The target was the bacterial small ribosomal subunit protein bS20.

Target sequence: MARHKSTEKRDRQSQKKRLSNRSVKSKIRTLTKHVIEALEKGDTETARKALAGAVPAIDKAGGKGIFHKKTASRKVSRLVRKVTAVKT

Starting nanobody, numbered sequentially along the chain: EVQLVESGGGLVQPGGSLRLSCAASGFTVDDYTVAWFRQAPGKEREFVAESFGGGVVLYGASVVGRFTMSRDDSKNTVYLQMNSLRAEDTAVYYCAARYRYSYSATFDYWGQGTLVTVSS

The predicted pose of the binder on its target:
């Protein structure tokens, strides 16, 4: 029996979404790593500026449903707290 | 048009408290990252606090534990509660905003500033 076209379209769309979500998560990991690397060097100003890239990416991912909104909010809060904890 | 107007500055004794307001018009504060900066005479502008969309706040090391930043979406206003004030907190305080989803650290909108003087 030939497969229904809507089933094949849904399969392709599901695969594209999974690949896009992995790309977004990978970008967030990279942006987060930049914040952490600056903190490891004690460079608080660079860490603050790197947050300006990381926070919007996490927020946007929460809005797209890539993370649950509470998960995205928790990720932002924990990252900001790490930057705040470096008091130099 | 887009405006940020600071208010609440004044003269206060050391150990005192003061609450600054930043009233926004022309945009909704929930769509923006809003920050406070300060500049004392002869010094570089210093980061004070930054409230990201969603309410998470980053504080500068010199003010953490003493200052609290909050938002009132119904009044489209951001506040800076300043407690345990010290002479070194004397400065002109500026409110600034940038779009919530901008990857740039640059702030696009600035208020005119409100003067805070901490003196015995």
């Amino acid at each position: 029996m030939a497969r229904h076209k809507s089933t094949e379209k849904r399969d392709r769309q599901s695969q594209k979404k999974r690949l896009s979500n992995r790309s977004v998560k990978s970008k967030i990991r990279t942006l987060t790593k930049h914040v952490i690397e600056a903190l490891e060097k004690g460079d608080t100003e660079t860490a603050r500026k790197a947050l300006a890239g990381a926070v919007p990416a996490i927020d946007k991912a929460g809005g797209k449903g890539i993370f649950h909104k509470k998960t995205a909010s928790r990720k932002v809060s924990r990252l900001v707290r790490k930057v705040t904890a470096v008091k130099t | 048009e887009v405006q940020l107007v600071e208010s609440g500055g004044g003269l206060v004794q050391p150990g005192g408290s003061l609450r600054l307001s930043c009233a926004a018009s022309g945009f909704t504060v929930d769509d923006y990252t809003v920050a406070w900066f300060r500049q004392a005479p002869g010094k570089e502008r210093e980061f004070v606090a930054e409230s990201f969309g969603g309410g998470v706040v980053l504080y500068g090391a010199s003010v953490v534990g003493r200052f609290t930043m909050s938002r009132d979406d119904s009044k489209n206003t951001v506040y800076l509660q300043m407690n345990s004030l010290r002479a070194e907190d004397t400065a002109v305080y500026y409110c600034a905003a940038r779009y919530r989803y901008s990857y740039s650290a640059t702030f696009d909108y600035w208020g005119q500033g409100t003067l805070v003087t901490v003196s015995s």

Every structure described here, and every gain, loss or lack of change, was computed rather than measured.

The first variant carried R98->K in CDR3 of the nanobody, where the arginine only grazed target A52. It was superior to the starting design by the score and became the template, the design against which subsequent variants were compared. The lysine was just as marginal to the interface, but nanobody Y103 gained a contact with target K27. A slimmer side chain of the same charge may have let the loop settle differently.

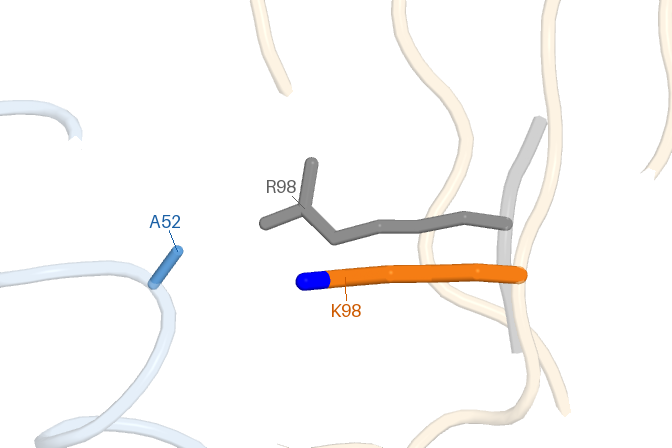
R98->K beside target A52, with the old side chain in gray, the new one in orange and the target in blue. These views use one predicted model apiece and draw its polar contacts as dashes; a bond that most other predictions lack is treated as absent in the text.

Y103->F removed the hydroxyl from a CDR3 ring that lay against target K27, P56 and A57. The predicted effect was neutral, and tyrosine was kept. Phenylalanine held on to P56 and A57 but no longer reached K27, suggesting that neither the hydroxyl nor the K27 contact was essential.

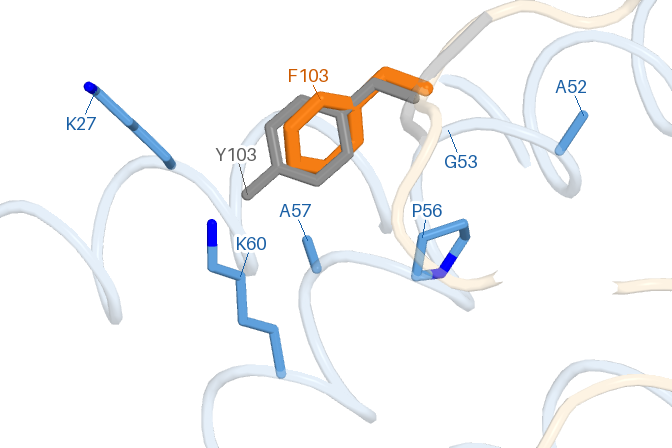
Y103->F with target K27, A52, G53, P56, A57 and K60.

Y101->H altered another CDR3 tyrosine, which rested on target D59 and K60. This variant was inferior by the score. Histidine retained K60 but not D59, and nanobody V56 lost its contact with target V76. The smaller, more polar ring was probably a poorer cover for the aliphatic parts of the target side chains.

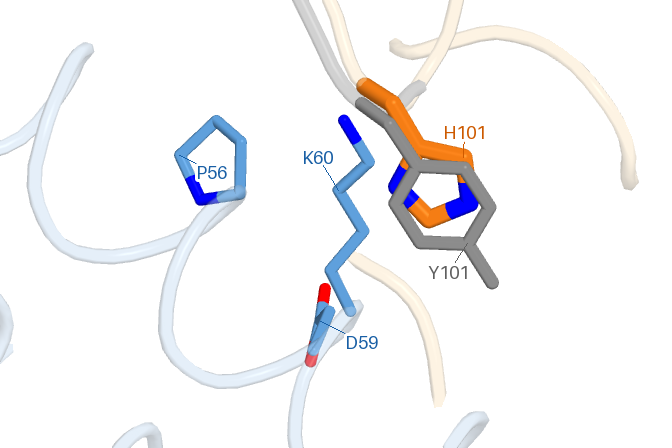
Y101->H with target P56, D59 and K60.

In CDR2, V56->I enlarged a side chain that sat against target V76, S77 and V80. The score was essentially unchanged, and the template stood. Isoleucine touched the same residues, so the extra carbon found no new partner. The salt bridge from nanobody R100 to target D59 disappeared in this model without an evident net cost.

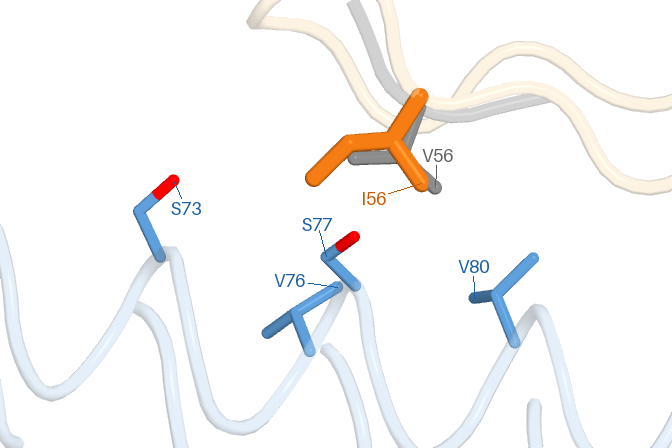
V56->I with target S73, V76, S77 and V80.

R100->N replaced the CDR3 arginine that formed this salt bridge in the template. The predicted effect was negative. Asparagine made only a glancing contact with target P56. Being short and uncharged, it presumably could neither reach the D59 carboxylate nor complement its charge.

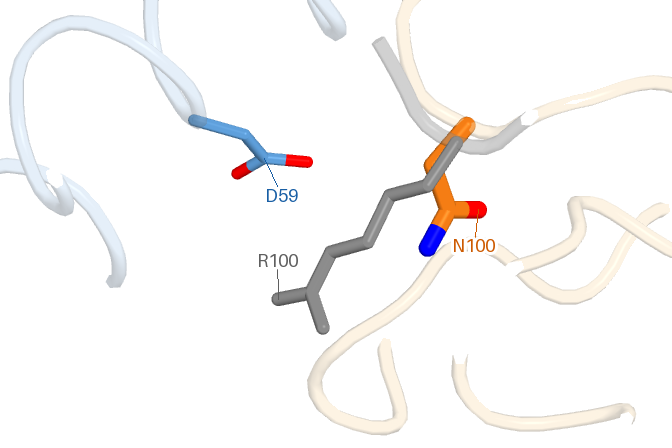
R100->N with target D59.

Y101->L put an aliphatic side chain in place of the ring that covered target D59 and K60. The variant was level with the template by the score and was not adopted. Leucine kept only the K60 contact. Elsewhere, nanobody Y59 gained target T84, nanobody Y103 exchanged target K27 for G53 and K60, and nanobody V56 lost target V76. Since histidine had also given up D59 yet fared worse, nonpolar character may have mattered more than that particular contact, although the neighboring gains could also have compensated.

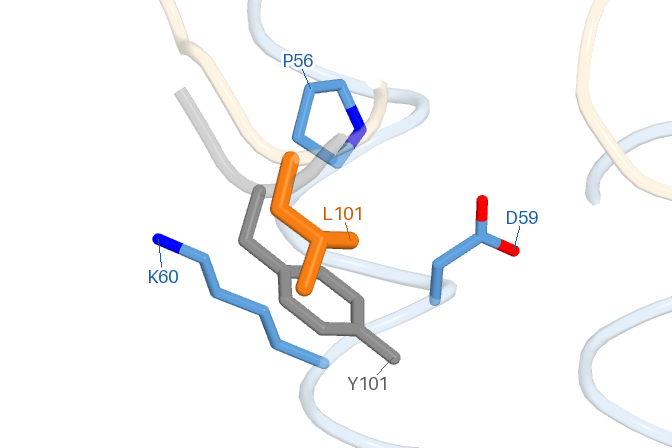
Y101->L with target P56, D59 and K60.

V57->T introduced a hydroxyl at a CDR2 position that was only loosely associated with target V80. The predicted effect was positive, and the mutation joined R98->K in the template. Threonine lay at the fringe of target V80 and T84 without packing firmly on either. The contacts did not explain the gain, though a polar group of similar shape may suit a partly exposed position.

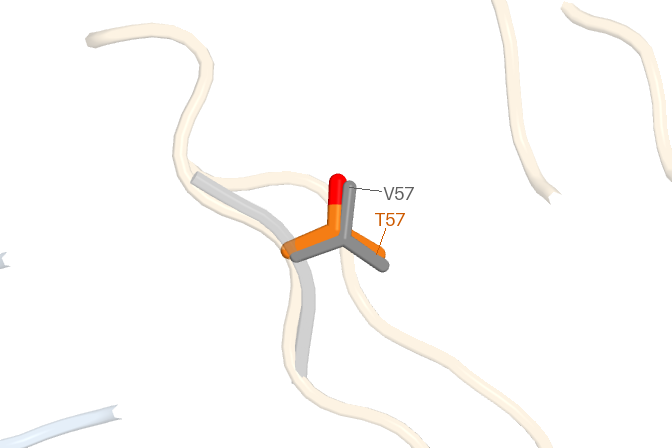
V57->T, with no target residue near enough to be drawn.

Y101->K placed a positive charge where the tyrosine met target D59 and K60. By the score, this variant was markedly inferior. Lysine gave up both contacts and merely brushed target P56, and the salt bridge between nanobody R100 and target D59 was lost as well. Although a lysine might in principle pair with D59, repulsion from target K60 and the adjacent nanobody R100 may have prevailed, compounding the loss of the nonpolar ring.

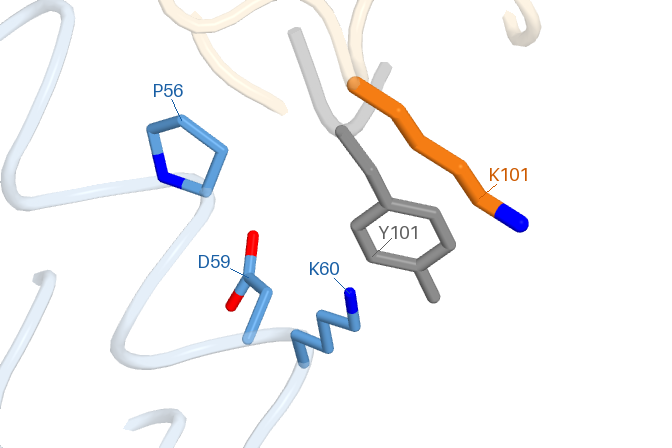
Y101->K with target P56, D59 and K60.

Y103->G deleted the side chain that leaned on target K27, P56 and A57. The predicted effect was negative. Glycine had only faint contact with target P56 and K60, and the nanobody shifted on the target. In the new pose, nanobody F47, V56 and L58 lost target R48, V76 and L51, respectively. Nanobody F52 gained target V76, nanobody R100 packed against target D59, and nanobody Y59 formed a backbone hydrogen bond with target R48. Given that phenylalanine had been tolerated, the ring at position 103 probably helped to fix the orientation of the whole nanobody.

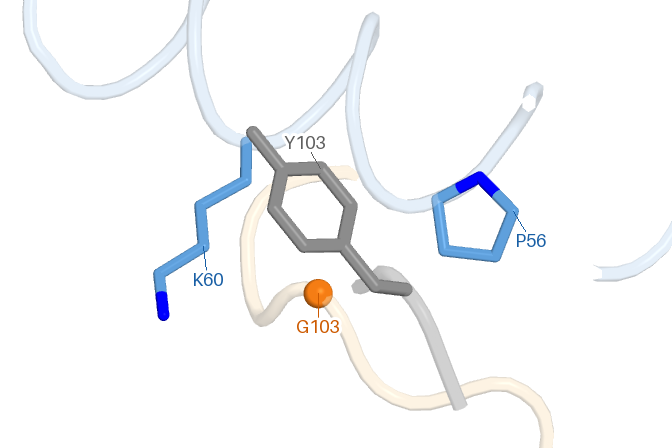
Y103->G with target P56 and K60, the old binder being overlaid on the new pose.

V56->S substituted a small polar residue for the CDR2 valine that contacted target V76, S77 and V80. The variant proved superior by the score, and S56 was carried forward alongside K98 and T57. Serine touched only V80, so the improvement came with less packing at this position. A small, unbranched side chain may have fitted more easily against the target helix, or its hydroxyl may have been better suited to the solvent-exposed edge of the patch.

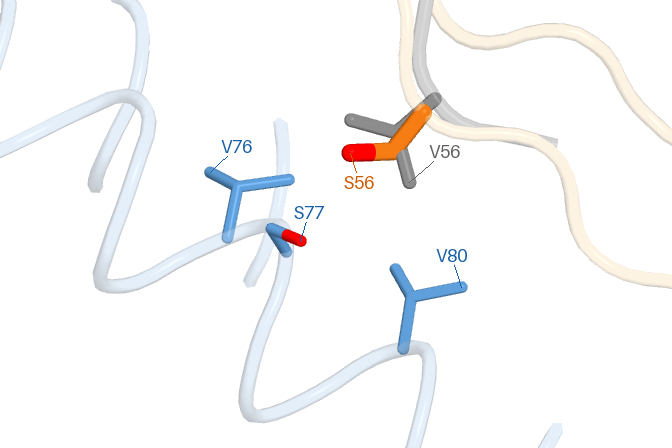
V56->S with target V76, S77 and V80.

Y101->N offered a short, neutral amide in place of the tyrosine lying over target D59 and K60. Its predicted effect was negative. Like lysine, asparagine was left with just a slight contact to target P56, and the salt bridge from nanobody R100 to target D59 was absent. Because this happened without an added charge, repulsion alone was an insufficient explanation for the losses at this position. A bulky nonpolar residue at 101 may help to hold its neighbor R100 in place.

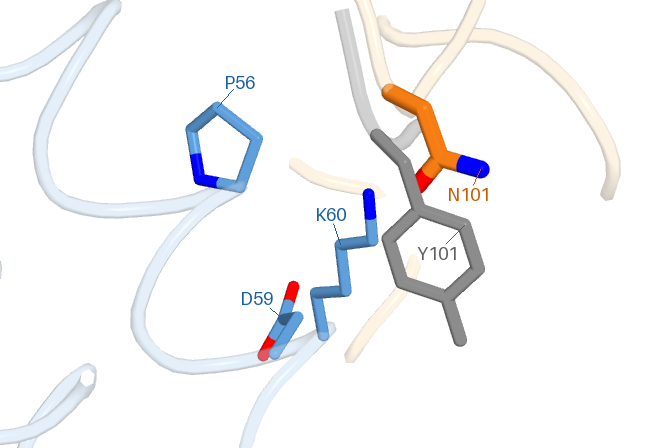
Y101->N with target P56, D59 and K60.

S102->G removed a small CDR3 side chain that lay at the margin of target A52 and P56. The resulting design was strongly inferior by the score. Glycine kept the same weak contacts, so the interface offered no direct explanation. One possibility is that greater backbone freedom between nanobody Y101 and Y103 made the loop less able to present both rings.

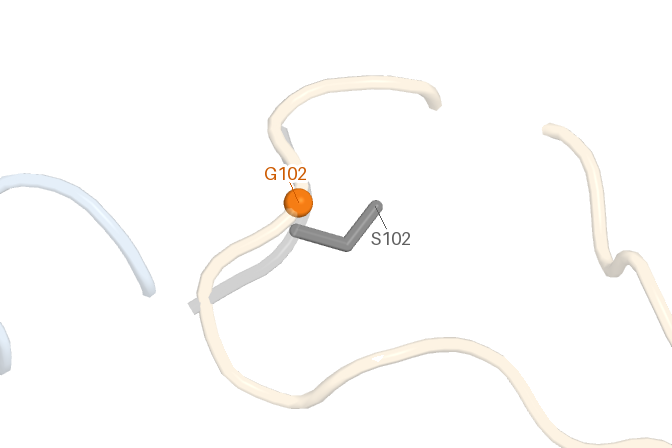
S102->G, with no target residue within drawing range.

T33->N changed a CDR1 residue that had no persistent contact with the target. The predicted effect was positive, and N33 was added to the template. Asparagine also stayed clear of the target. However, nanobody Y59 now packed against target T84 and formed a backbone hydrogen bond with it, while nanobody Y103 gained target G53. The benefit was therefore likely indirect, perhaps arising from the way residue 33 supported the neighboring CDR2 and CDR3 loops.

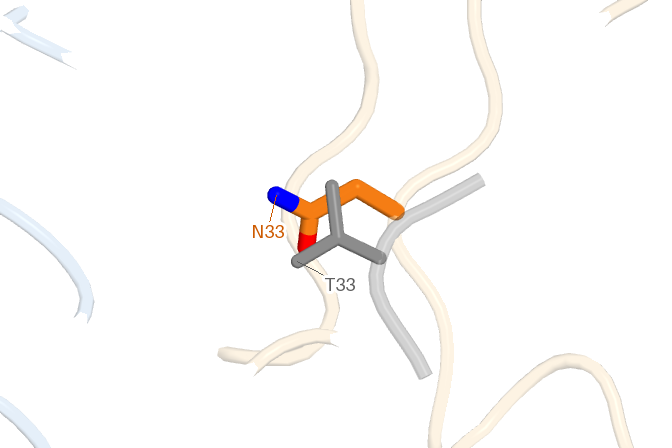
T33->N, with no target residue close enough to appear.

R100->G removed the entire side chain that paired with target D59. The effect was predicted to be strongly negative. No reliable pose was obtained, so new contacts could not be assigned. Glycine lacked the charge, as asparagine had, and may additionally have loosened CDR3, which would account for the larger penalty.

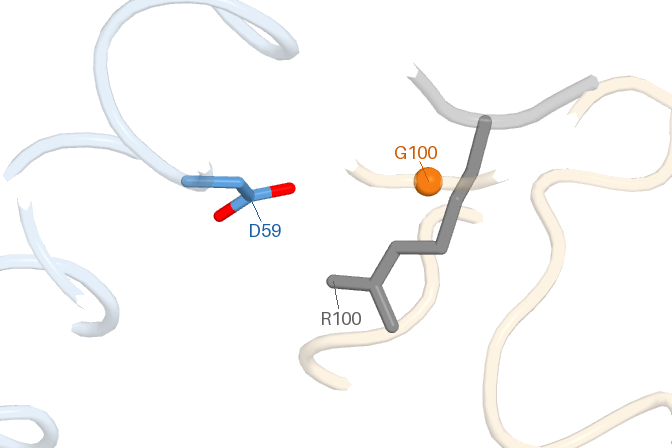
R100->G with target D59.

S56->I installed a branched hydrophobic side chain where the serine touched only target V80. This variant was far inferior to the template by the score. Isoleucine reached target V76 and S77 as well as V80, the same set that valine had covered, so broader contact was again no advantage. The direction agreed with the earlier results, in which isoleucine matched valine and serine surpassed it. The contacts did not explain the size of the drop, but crowding may have become more costly in a template that now carried T57 and N33.

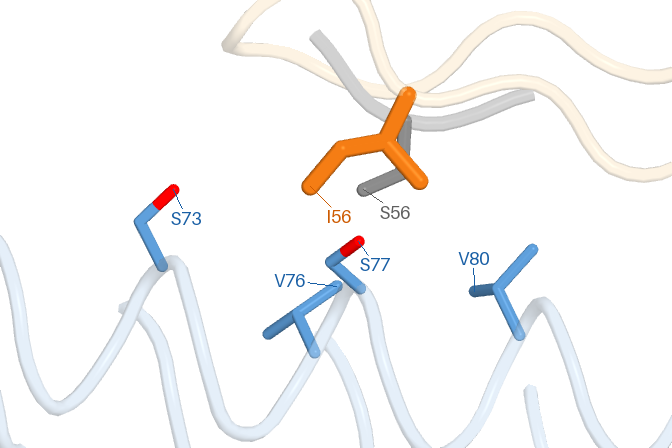
S56->I with target S73, V76, S77 and V80.

S102->K placed a long, charged side chain at the CDR3 position bordering target A52 and P56. The score showed no appreciable difference, and serine was retained. Lysine was no more engaged with those residues than serine had been, and probably extended into solvent. Tolerance of such a different side chain supported the idea that the glycine penalty arose from the backbone.

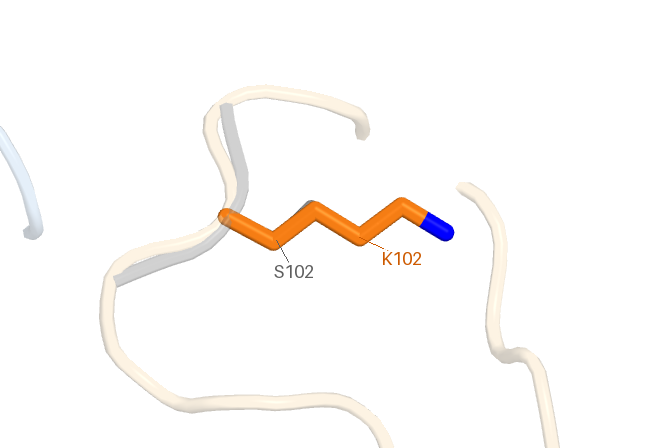
S102->K, with no target residue near enough to be shown.

Y101->F removed the hydroxyl from the tyrosine that packed against target D59 and K60 and, in this template, also made a backbone hydrogen bond with K60. The predicted effect was neutral, leaving the template unchanged. Phenylalanine preserved all of these interactions. Together with the leucine result, this pointed to nonpolar bulk as the useful feature of position 101.

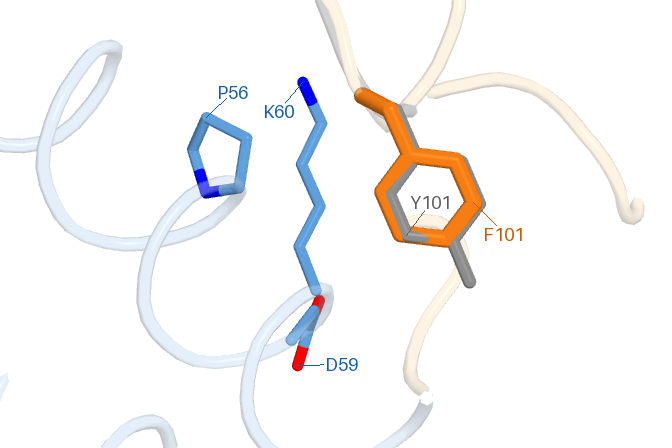
Y101->F with target P56, D59 and K60.

The best design overall combined T33->N + V56->S + V57->T + R98->K. It was far superior to the starting nanobody by the score, and its interface was predicted with confidence.

Final sequence: EVQLVESGGGLVQPGGSLRLSCAASGFTVDDYNVAWFRQAPGKEREFVAESFGGGSTLYGASVVGRFTMSRDDSKNTVYLQMNSLRAEDTAVYYCAAKYRYSYSATFDYWGQGTLVTVSS

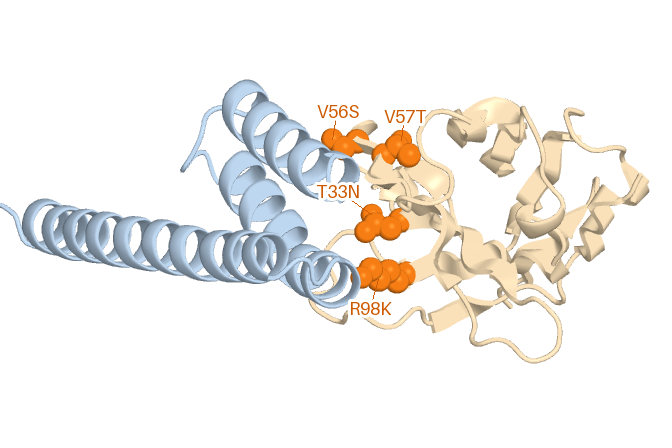
The final complex, with the target in pale blue, the nanobody in pale orange and the side chains that differ from the start as orange spheres.

Overall, the predictions favored a binder that covered two adjoining parts of the helical target surface. On one, nanobody F52 and L58 supplied hydrophobic packing, F52 against target V55 and V80, and L58 against target R48, L51, V80, V83 and T84. Around them, nanobody F47 met target R48, and nanobody Y59 and V64 met target T84, with Y59 adding a backbone hydrogen bond. These nanobody positions were never mutated, so their importance was inferred from contacts alone, as was that of nanobody A105 against target K49. On the other part, the predictions favored arginine at nanobody position 100 opposite target D59, a large nonpolar or aromatic residue at 101 (tyrosine, phenylalanine or leucine) against target K60, and an aromatic ring at 103 over target P56 and A57.

At the periphery, the preferred nanobody residues were a small serine at 56, threonine at 57, asparagine at 33 and lysine at 98, all of which improved the predictions while making little or no contact themselves. The predictions disfavored glycine at 100, 102 or 103, asparagine at 100, histidine, asparagine or lysine at 101, and a bulky branched side chain in place of serine at 56.